Redesigning a Three-Helix Minibinder for a PEGA Domain Protein

The target is a PEGA domain-containing protein from Flavobacteriaceae.

Target sequence: MKKILLLLCLFPFLMANQCNDDDDNGQVNCTQEARAGLNVTVHDAVTHAVLTESVTVVATEGTYIETLELIPGSDIFSGAWERQGSYVLTVSKEGYQTYTSETIVVTADVCHVIPQNVMVQLVPQ

Starting binder sequence: NQLLKLAKLFFKYFKILLEYLIKHHKDKEYAEKEMQQMQQMAQDLIQEIEEEEKSGKKSKKKQKRLQRQAKAQMKIMIAKLIRFKKKIKKQ

Computed backbone of the complex, before any changes:
């Protein structure tokens, strides 16, 4: 099974090699990094303390369900990487009322998704 | 067409490895949730690439954006598999 995992790791490199033919037409040059469409921070609504421990952030669009992951060394839960969509966030933590957002629309320009930065306040139960 | 072929091939091997790792995971609820999320990501990506190919509007910039999306999502799926494998070793 190590061989299959190593094979899977080659696919992102194959994708990058196909993208390296840029036209120098004086148009905007697109950066090659992936950008998260959703970036969520979570705070206690009373104390304003940042909440990360045992916090679950889920983005939903129809049948698509994604659990956003905490970026290492940060307070930010990120996801919808280069994925446009109309998402509803559900944010939960034990001891807090579950938060459900309005629809958050992630669009893209010609290069990348346009990041949506969302600050969520969780109300203690 | 090349993006779609690479994406389908990636998900073919990804599914094989994912099914193997799930058979060895003690926490079946956690394993099933992760499998469902990753399979849904794969289905959504394939569908989006197929829709772009059908549109007849094959702009070079839109294809590059889809390639960045595919690359990003493949990296995230690989990272989830690695974490999944590590959890199996600790149980």
């Amino acid at each position: 099974m190590k061989k299959i995992l190593l094979l899977l790791c080659l696919f992102p490199f194959l994708m990058a090699n196909q993208c390296n033919d840029d036209d120098d037409n004086g148009q905007v040059n697109c950066t090659q990094e992936a950008r998260a469409g959703l970036n969520v921070t979570v705070h206690d609504a009373v104390t304003h303390a940042v909440l990360t421990e045992s916090v679950t952030v889920v983005a939903t669009e129809g049948t698509y369900i994604e659990t956003l992951e905490l970026i290492p060394g940060s307070d930010i839960f990120s996801g919808a990487w280069e994925r446009q969509g109309s998402y509803v966030l559900t944010v939960s933590k034990e001891g807090y009322q579950t938060y459900t957002s309005e629809t958050i629309v992630v669009t893209a320009d010609v290069c990348h998704v346009i990041p949506q930065n969302v600050m969520v306040q969780l109300v203690p139960q | 067409n090349q993006l779609l072929k690479l994406a389908k091939l990636f998900f073919k091997y990804f599914k094989i490895l994912l099914e193997y790792l799930i058979k060895h995971h003690k926490d079946k609820e956690y394993a099933e949730k992760e499998m469902q999320q990753m399979q849904q990501m794969a289905q959504d990506l394939i569908q989006e690439i197929e829709e772009e190919e059908k549109s007849g509007k094959k702009s070079k910039k839109k294809q590059k954006r889809l390639q960045r999306q595919a690359k990003a999502q493949m990296k995230i799926m690989i990272a989830k598999l690695i974490r999944f494998k590590k959890k199996i070793k600790k149980q």

Everything that follows is computed rather than measured: the structures come from a prediction model, and each outcome is that model's judgement of the interface, with no laboratory assay behind it.

The first variant makes one swap, Lys80Glu, in the binder's third helix. The modelled interface deteriorates, and the starting design remains the best design so far. In that design, Lys80 forms a salt bridge with the target's Glu69. Glutamate reverses the charge, and the model no longer places the complex with confidence, so no new contact can be read. A likely reason is that two negative side chains would now face each other where an attractive pair had been.

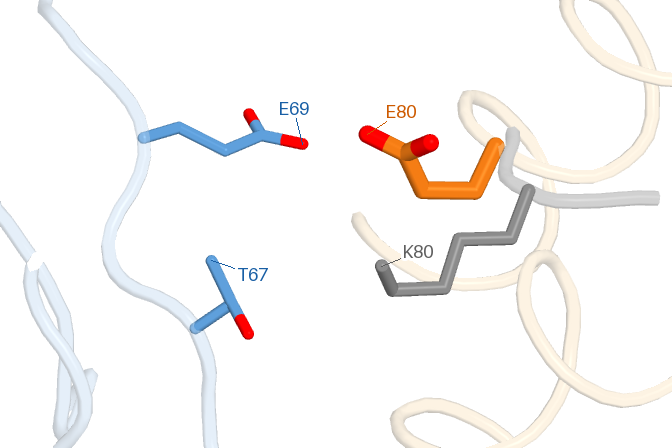
Close-up of Lys80Glu, with target residues Thr67 and Glu69 drawn; the old side chain is gray, the new one orange and the target's residues blue. Throughout, dashed lines are the polar contacts of just the one model drawn; some don't hold up in repeat predictions, and the text doesn't count them.

The second variant joins three swaps, Gln37Glu/Lys64Gln/Gln73Pro, the first in the middle helix and the others in the third. Its predicted effect is negative, so none is kept. Before the change, Gln37 rests against the target's Glu66, Lys64 hydrogen-bonds to the backbone of Asp21, and Gln73 only grazes Trp81 and Arg83 of the target. Afterwards the model offers no dependable arrangement. Proline commonly disrupts a helix, which makes Gln73Pro a plausible cause, but the three swaps are not separated here.

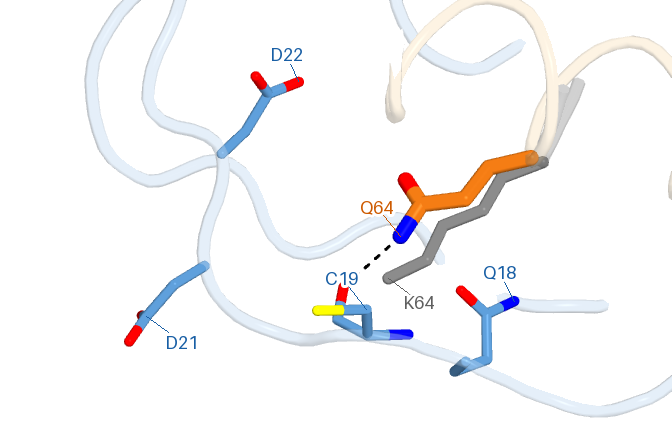
Close-up of Lys64Gln, with target residues Gln18, Cys19, Asp21 and Asp22 drawn.

Next comes Arg65Tyr/Lys85Ser, again in the third helix. The modelled interface deteriorates, and both swaps are dropped. Arg65 had been lying against the target's Ala108, while Lys85 came only marginally near the target's Lys2. With both replaced, the binding pose becomes uncertain. Tyrosine trades a long, flexible, charged side chain for a bulky ring, which may suit this spot poorly, although the pair leaves the blame unassigned.

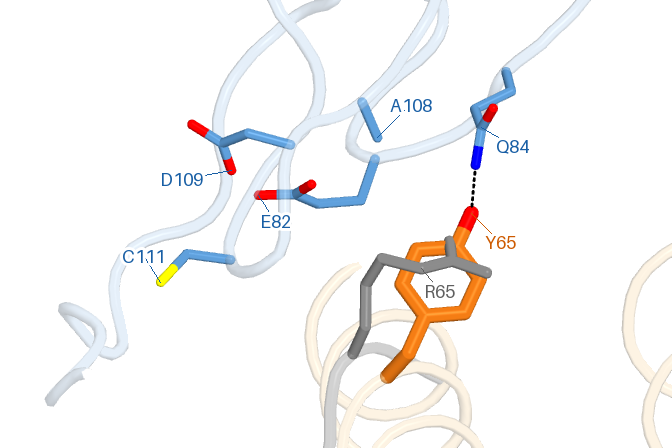
Close-up of Arg65Tyr, with target residues Glu82, Gln84, Ala108, Asp109 and Cys111 drawn.

Gln2His changes a residue near the start of the first helix. The prediction hardly moves, and the best design so far keeps its glutamine. Gln2 touches the target's Gln18; His2 makes no lasting contact with the target. Elsewhere, the binder's Arg68 gains a hydrogen bond to the backbone of Val110. The inference is modest: one polar contact at this end of the helix seems to contribute little.

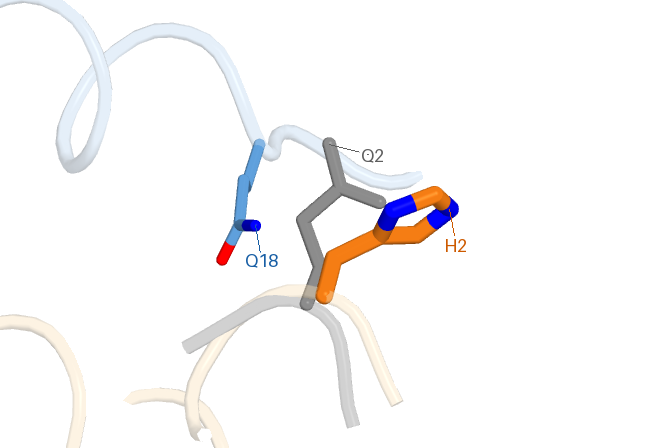
Close-up of Gln2His, with target residue Gln18 drawn.

The following variant is Gln69Asn, in the third helix. Its predicted effect is negative, and Gln69 stays. That glutamine sits against the target's Glu82. Asparagine carries the same amide group on a shorter side chain, and with it the model loses confidence in the pose. Since the chemistry of the two is so alike, the lost reach is the likeliest explanation.

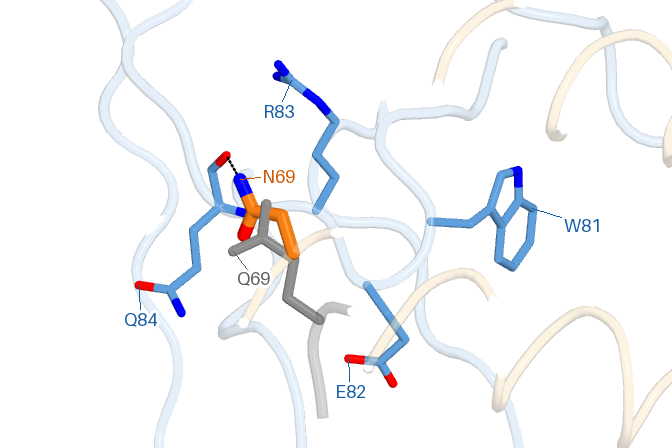
Close-up of Gln69Asn, with target residues Trp81, Glu82, Arg83 and Gln84 drawn.

In Phe10Val, the swap falls on the face of the first helix that meets the target. The modelled interface deteriorates, so the phenylalanine is retained. Phe10 lies against Leu8 and Phe11 of the target, a greasy patch on a target helix. Valine is also nonpolar but much smaller, and no trustworthy pose emerges with it. Probably it cannot fill the space that the aromatic ring had covered.

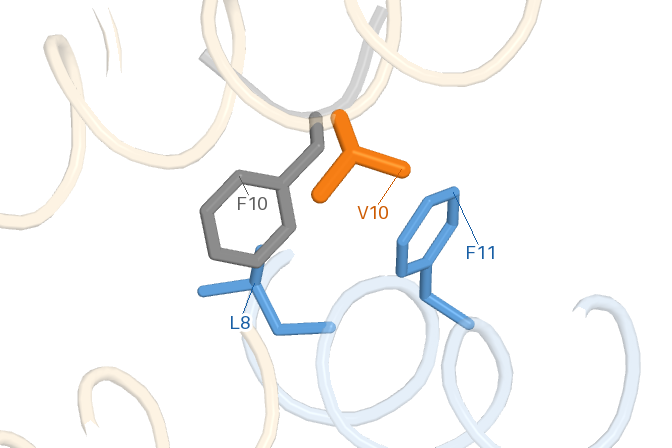
Close-up of Phe10Val, with target residues Leu8 and Phe11 drawn.

Gln69Arg returns to the third helix, at a position already tried with asparagine. The modelled interface improves, and Arg69 is carried forward in a new best design so far. The arginine keeps contact with the target's Glu82 and also reaches the target's Arg83, whose like charge is a possible drawback. Nearby, the binder's Lys61 gains a hydrogen bond to the backbone of Val28, and its Arg65 now touches Cys111 and His112. The longer, positively charged side chain presumably suits the acidic Glu82 better than glutamine does.

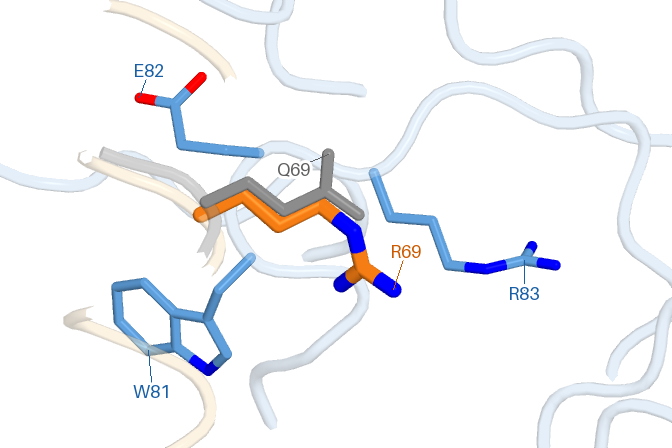
Close-up of Gln69Arg, with target residues Trp81, Glu82 and Arg83 drawn.

The next variant, Arg65Lys/Gln67Met/Arg69Glu, alters three neighboring positions on the third helix. The predicted effect is strongly negative, and all three swaps are discarded. In the best design so far, Arg65 touches Ala108, Cys111 and His112, Gln67 touches Gln18, and Arg69 spans Glu82 and Arg83 of the target. None of these contacts can be traced with confidence afterwards. Glu69 would bring a negative charge towards Glu82, a reasonable suspect, but the other two swaps may share the damage.

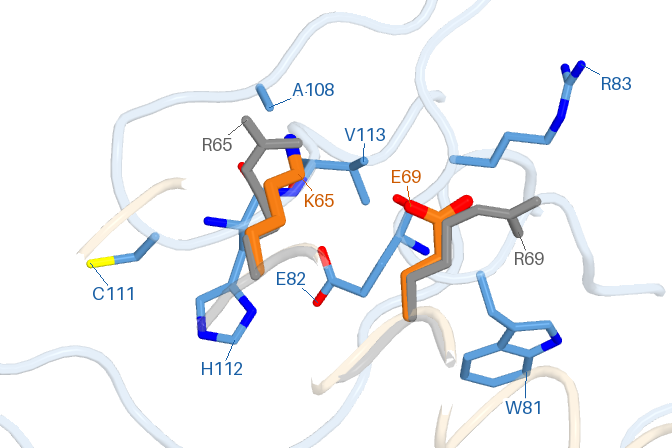
Close-up of Arg65Lys and Arg69Glu, laid onto the earlier design's pose, with target residues Trp81, Glu82, Arg83, Ala108, Cys111, His112 and Val113 drawn.

Ala79Arg places a large charged residue further along the same helix. The predicted effect is positive, and Arg79 joins the best design so far. Neither the old alanine nor the new arginine holds a steady contact with the target. What changes lies elsewhere: the binder's Arg65 gains a hydrogen bond to the backbone of Asp109 and gives up its contact with Cys111. These shifts do not explain the gain, which is best left open.

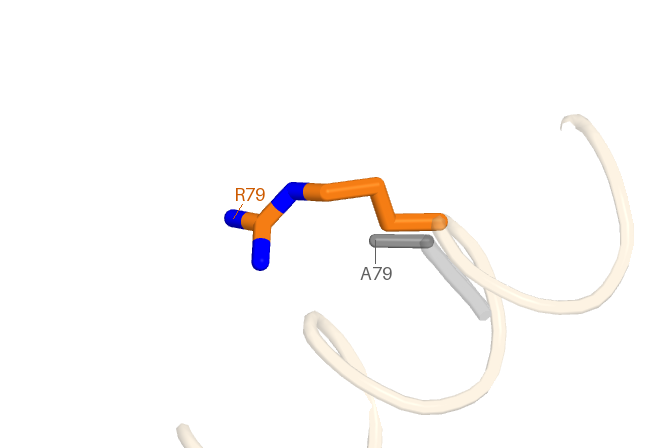
Close-up of Ala79Arg, with no target residue close enough to be drawn.

Two swaps in the third helix come together in Lys64Ala/Lys80His. The modelled interface improves again, and both are carried forward. Lys64 had paired its charge with the target's Asp22; Ala64 makes no steady contact. Lys80 had formed a salt bridge with Glu69, and His80 replaces it with a hydrogen bond to the same residue. Meanwhile, Arg79 now makes a salt bridge with Glu69 and Lys61 touches Cys30, while Arg65 loses its hydrogen bond to the backbone of Asp109. Glu69 thus keeps a positively charged partner, which may help to offset what is lost, though the credit cannot be divided between the two swaps.

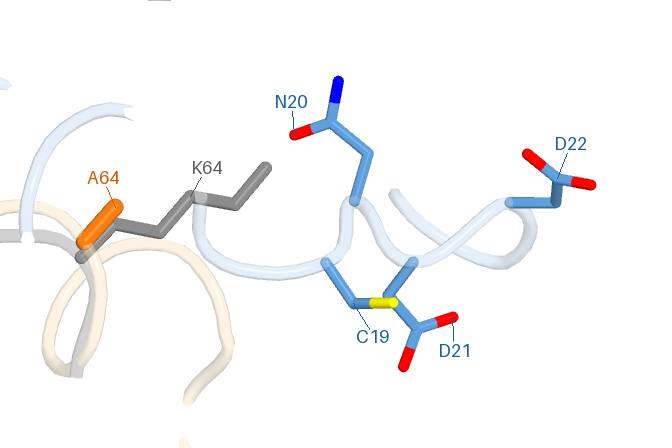
Close-up of Lys64Ala, with target residues Cys19, Asn20, Asp21 and Asp22 drawn.

Arg69Lys tests whether another positive residue can stand in for the arginine. The modelled interface deteriorates sharply, and Arg69 stays. In the best design so far it lies against the target's Glu82 and Arg83; with lysine the model cannot settle on a pose. The charge is the same, so charge alone does not seem to be enough. Arginine's larger, flatter end group, able to form more hydrogen bonds, may be what lysine lacks.

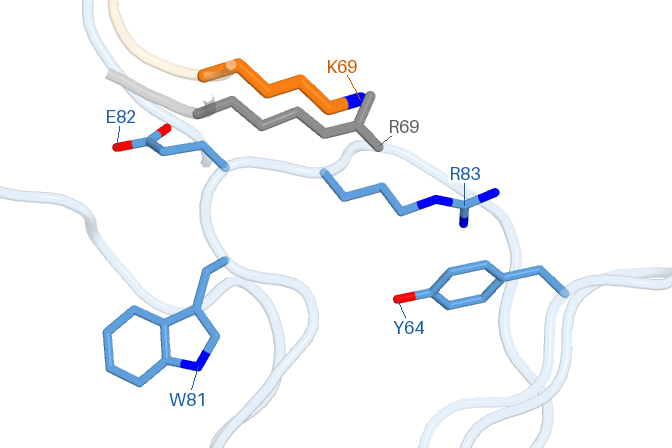
Close-up of Arg69Lys, with target residues Tyr64, Trp81, Glu82 and Arg83 drawn.

Gln37Glu/Gln63Lys/Gln67Arg combines one swap in the middle helix with two in the third. The predicted effect is positive, and all three enter the best design so far. Gln37 had barely approached Ile65 and Thr67. Glu37 touches Glu66 and Thr67, and hydrogen-bonds to both the side chain and the backbone of Thr67. Lys63, like the glutamine before it, has no steady contact, while Arg67 settles against Met15, which Gln67 had only brushed. Elsewhere Gln40 reaches Ile65, Met41 reaches Glu66, and Lys71 reaches Ala16. The new polar contacts of Glu37 are a likely contributor, but no single swap has earned the credit.

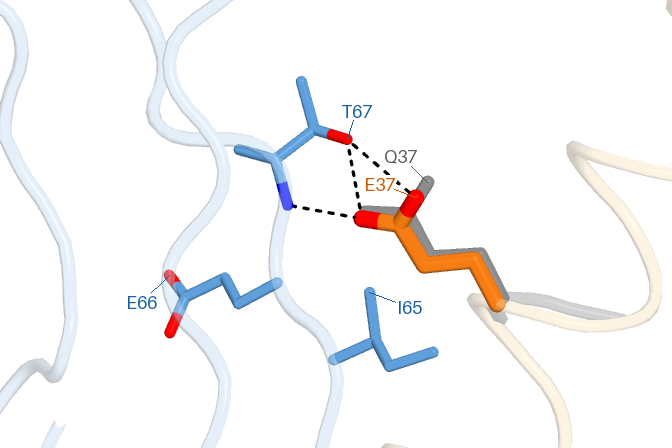
Close-up of Gln37Glu, with target residues Ile65, Glu66 and Thr67 drawn.

Leu6Glu puts an acid in the first helix. The predicted effect is negative, and the leucine is kept. Leu6 rests against the target's Met15. Glu6 still touches Met15 and adds Phe11, yet Leu3 loses Met15, and Gln40 loses both Tyr64 and its hydrogen bond to the backbone of Ile65. A returning hydrogen bond from Arg65 to the backbone of Asp109 does not make up the difference. The probable cost is that of setting a charged group against nonpolar side chains, which offer it no partner.

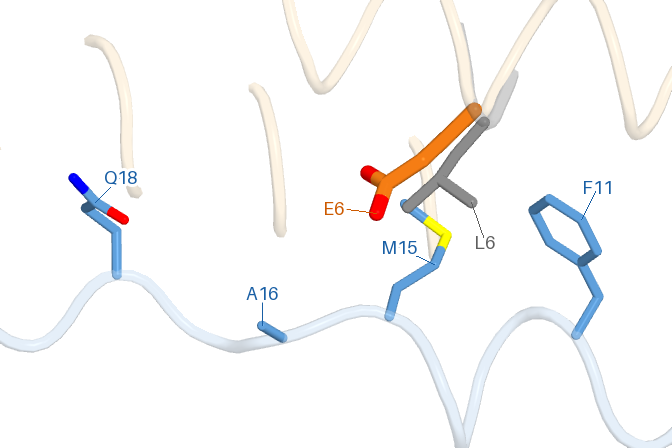
Close-up of Leu6Glu, with target residues Phe11, Met15, Ala16 and Gln18 drawn.

With Lys71Leu, a charged residue in the third helix becomes a greasy one. The modelled interface deteriorates, and Lys71 remains. The lysine stretches along Pro12, Met15 and Ala16, whereas Leu71 touches only Pro12. Leu3 and Leu6 also lose Met15, and Arg68 loses Ala34. Leucine may be nonpolar, but it is shorter, and reach appears to matter more here than greasiness.

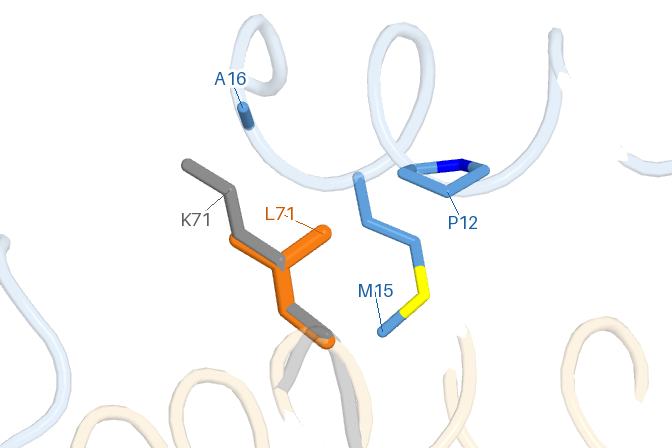
Close-up of Lys71Leu, with target residues Pro12, Met15 and Ala16 drawn.

Arg67Ile revisits a residue introduced as part of a group. The prediction stays about level, so Arg67 is left in place. Arg67 lies against Met15; Ile67 does the same and also touches Gln18. Against that, Gln40 loses Ile65, Met41 loses Glu66, and Lys71 loses Ala16. Because Met15 is nonpolar, a greasy side chain can plausibly serve about as well as arginine's carbon chain, and the positive charge does not look essential.

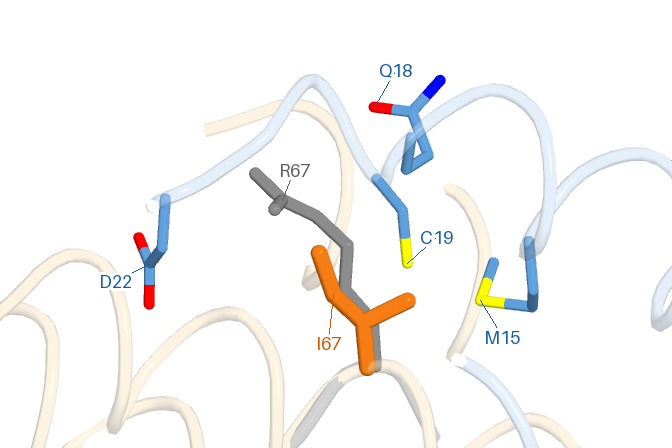
Close-up of Arg67Ile, with target residues Met15, Gln18, Cys19 and Asp22 drawn.

Leu9Ala/Arg68Ile/Met74His changes one residue in the first helix and two in the third. The modelled interface deteriorates, and all three swaps are rejected. Ala9 still touches Phe11, as Leu9 did. Arg68 had touched Gln32, Glu33, Ala34 and His112, with a salt bridge to Glu82 and a hydrogen bond to the backbone of Cys111; Ile68 keeps only Gln32, Ala34 and a touch on Glu82. His74 merely skims the area where Met74 had rested on Phe11 and Met15. Lys61 also loses Val28 and Cys30, despite new polar contacts from Lys60 to Asp24 and from Arg65 to the backbones of Asp109 and Val110. Isoleucine cannot pair with Glu82's charge, which may weigh heavily, but the swaps are not isolated.

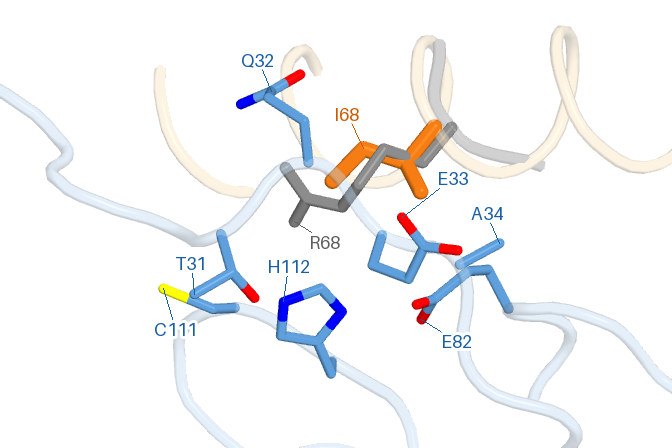
Close-up of Arg68Ile, with target residues Thr31, Gln32, Glu33, Ala34, Glu82, Cys111 and His112 drawn.

Phe10Met/Arg69Lys/Met74Leu touches three positions that have each been altered before. The predicted effect is strongly negative, and the best design so far is unchanged. Phe10 had covered Leu8 and Phe11, Arg69 had held Glu82 and Arg83, and Met74 had covered Phe11 and Met15; none of the replacements can be placed reliably. Arg69Lys alone was already as harmful in kind, so it could account for the result by itself. What methionine at 10 or leucine at 74 would do separately remains unknown.

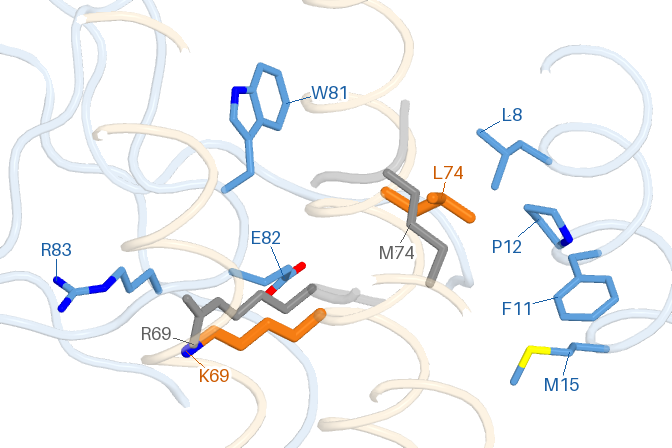
Close-up of Arg69Lys and Met74Leu, with target residues Leu8, Phe11, Pro12, Met15, Trp81, Glu82 and Arg83 drawn.

Lys75Asp reverses a charge in the third helix. The prediction is essentially unchanged, and the lysine is kept. Both Lys75 and Asp75 touch the target's Pro12, and the one recorded loss is His80's hydrogen bond to Glu69. Proline carries no charge, so it plausibly has little preference between the two.

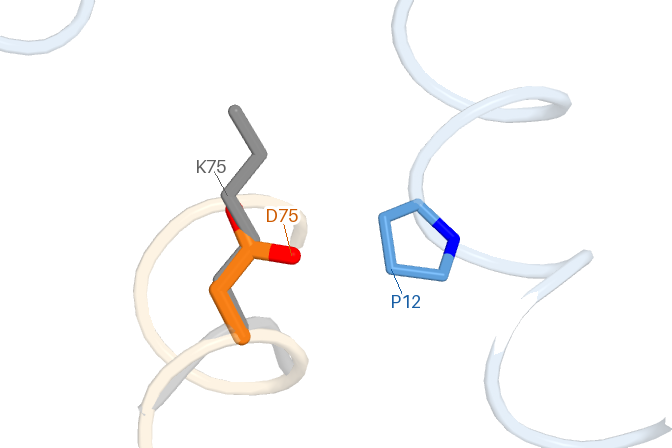
Close-up of Lys75Asp, with target residue Pro12 drawn.

Arg69Met asks what happens when the arginine gives way to a long but uncharged side chain. The modelled interface deteriorates sharply, and Arg69 is retained. Met69 still touches Glu82 and Arg83, and it removes the like charge beside Arg83. Even so, Gln40 loses its contact with Ile65 and its hydrogen bond to that residue's backbone, and Lys71 loses Ala16. Methionine has no charge to offer Glu82, which probably outweighs any relief near Arg83.

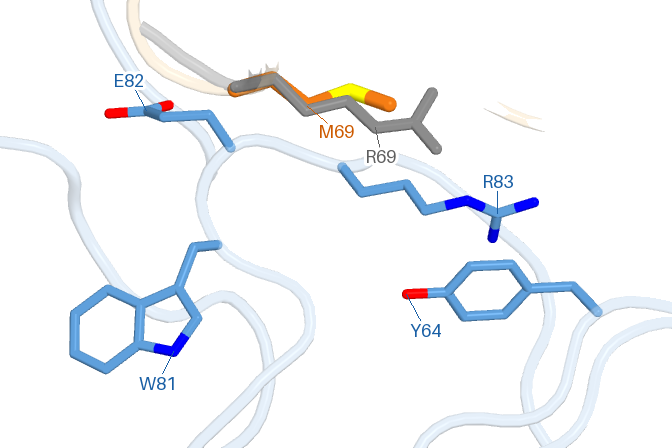
Close-up of Arg69Met, with target residues Tyr64, Trp81, Glu82 and Arg83 drawn.

The overall best is therefore the design that carries Gln37Glu, Gln63Lys, Lys64Ala, Gln67Arg, Gln69Arg, Ala79Arg and Lys80His. Its interface is predicted to be far better than that of the starting design, and the model places it with confidence.

Final binder sequence: NQLLKLAKLFFKYFKILLEYLIKHHKDKEYAEKEMQEMQQMAQDLIQEIEEEEKSGKKSKKKKARLRRRAKAQMKIMIRHLIRFKKKIKKQ

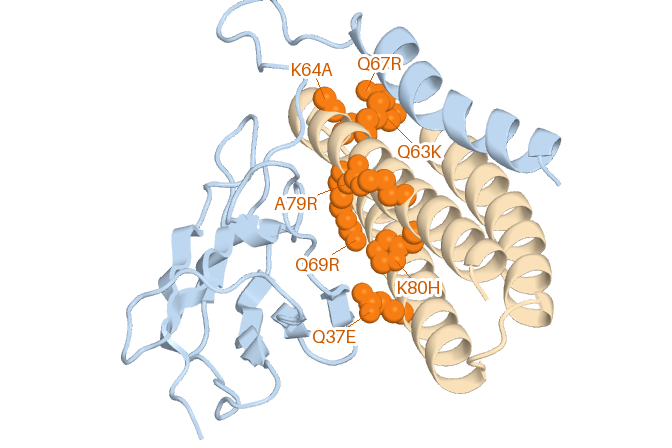
The whole final complex, with the target in pale blue, the binder in pale orange and the side chains that differ from the start as orange spheres.

What the predictions favor for this target is a binder with a greasy first helix and a third helix rich in long, positively charged side chains. The first helix covers the target's Leu8, Phe11 and Met15. Position 10 wants a large aromatic residue, since valine there is predicted to be worse, and position 6 wants a nonpolar one, since glutamate is too.

On the third helix, position 69 is the most demanding. Arginine beats glutamine there, while lysine and methionine each fall far behind arginine, and asparagine falls behind glutamine. Length, charge and the shape of the end group all seem to count beside Glu82. Position 71 favors a long lysine over leucine along Pro12, Met15 and Ala16. Arg68, with its many contacts around Glu82 and Cys111, looks worth keeping, though it was replaced only alongside other residues. Near Glu69, position 80 should not carry an acid; histidine works there in company with Ala64 and with Arg79 nearby. In the middle helix, Glu37 can hydrogen-bond to Thr67, but it appeared in one losing group and one winning group, so its own value is unsettled.

Other positions are forgiving. Position 67 accepts arginine or isoleucine against Met15, position 75 accepts lysine or aspartate beside Pro12, and position 2 accepts glutamine or histidine. The things to avoid are acids facing Glu69, charges set against the greasy helix without a partner, side chains cut short where reach is needed and, more tentatively, proline within the third helix. The benefit of Arg79 came before it had any steady contact of its own, a reminder that a predicted gain is not always explained by the contacts in view.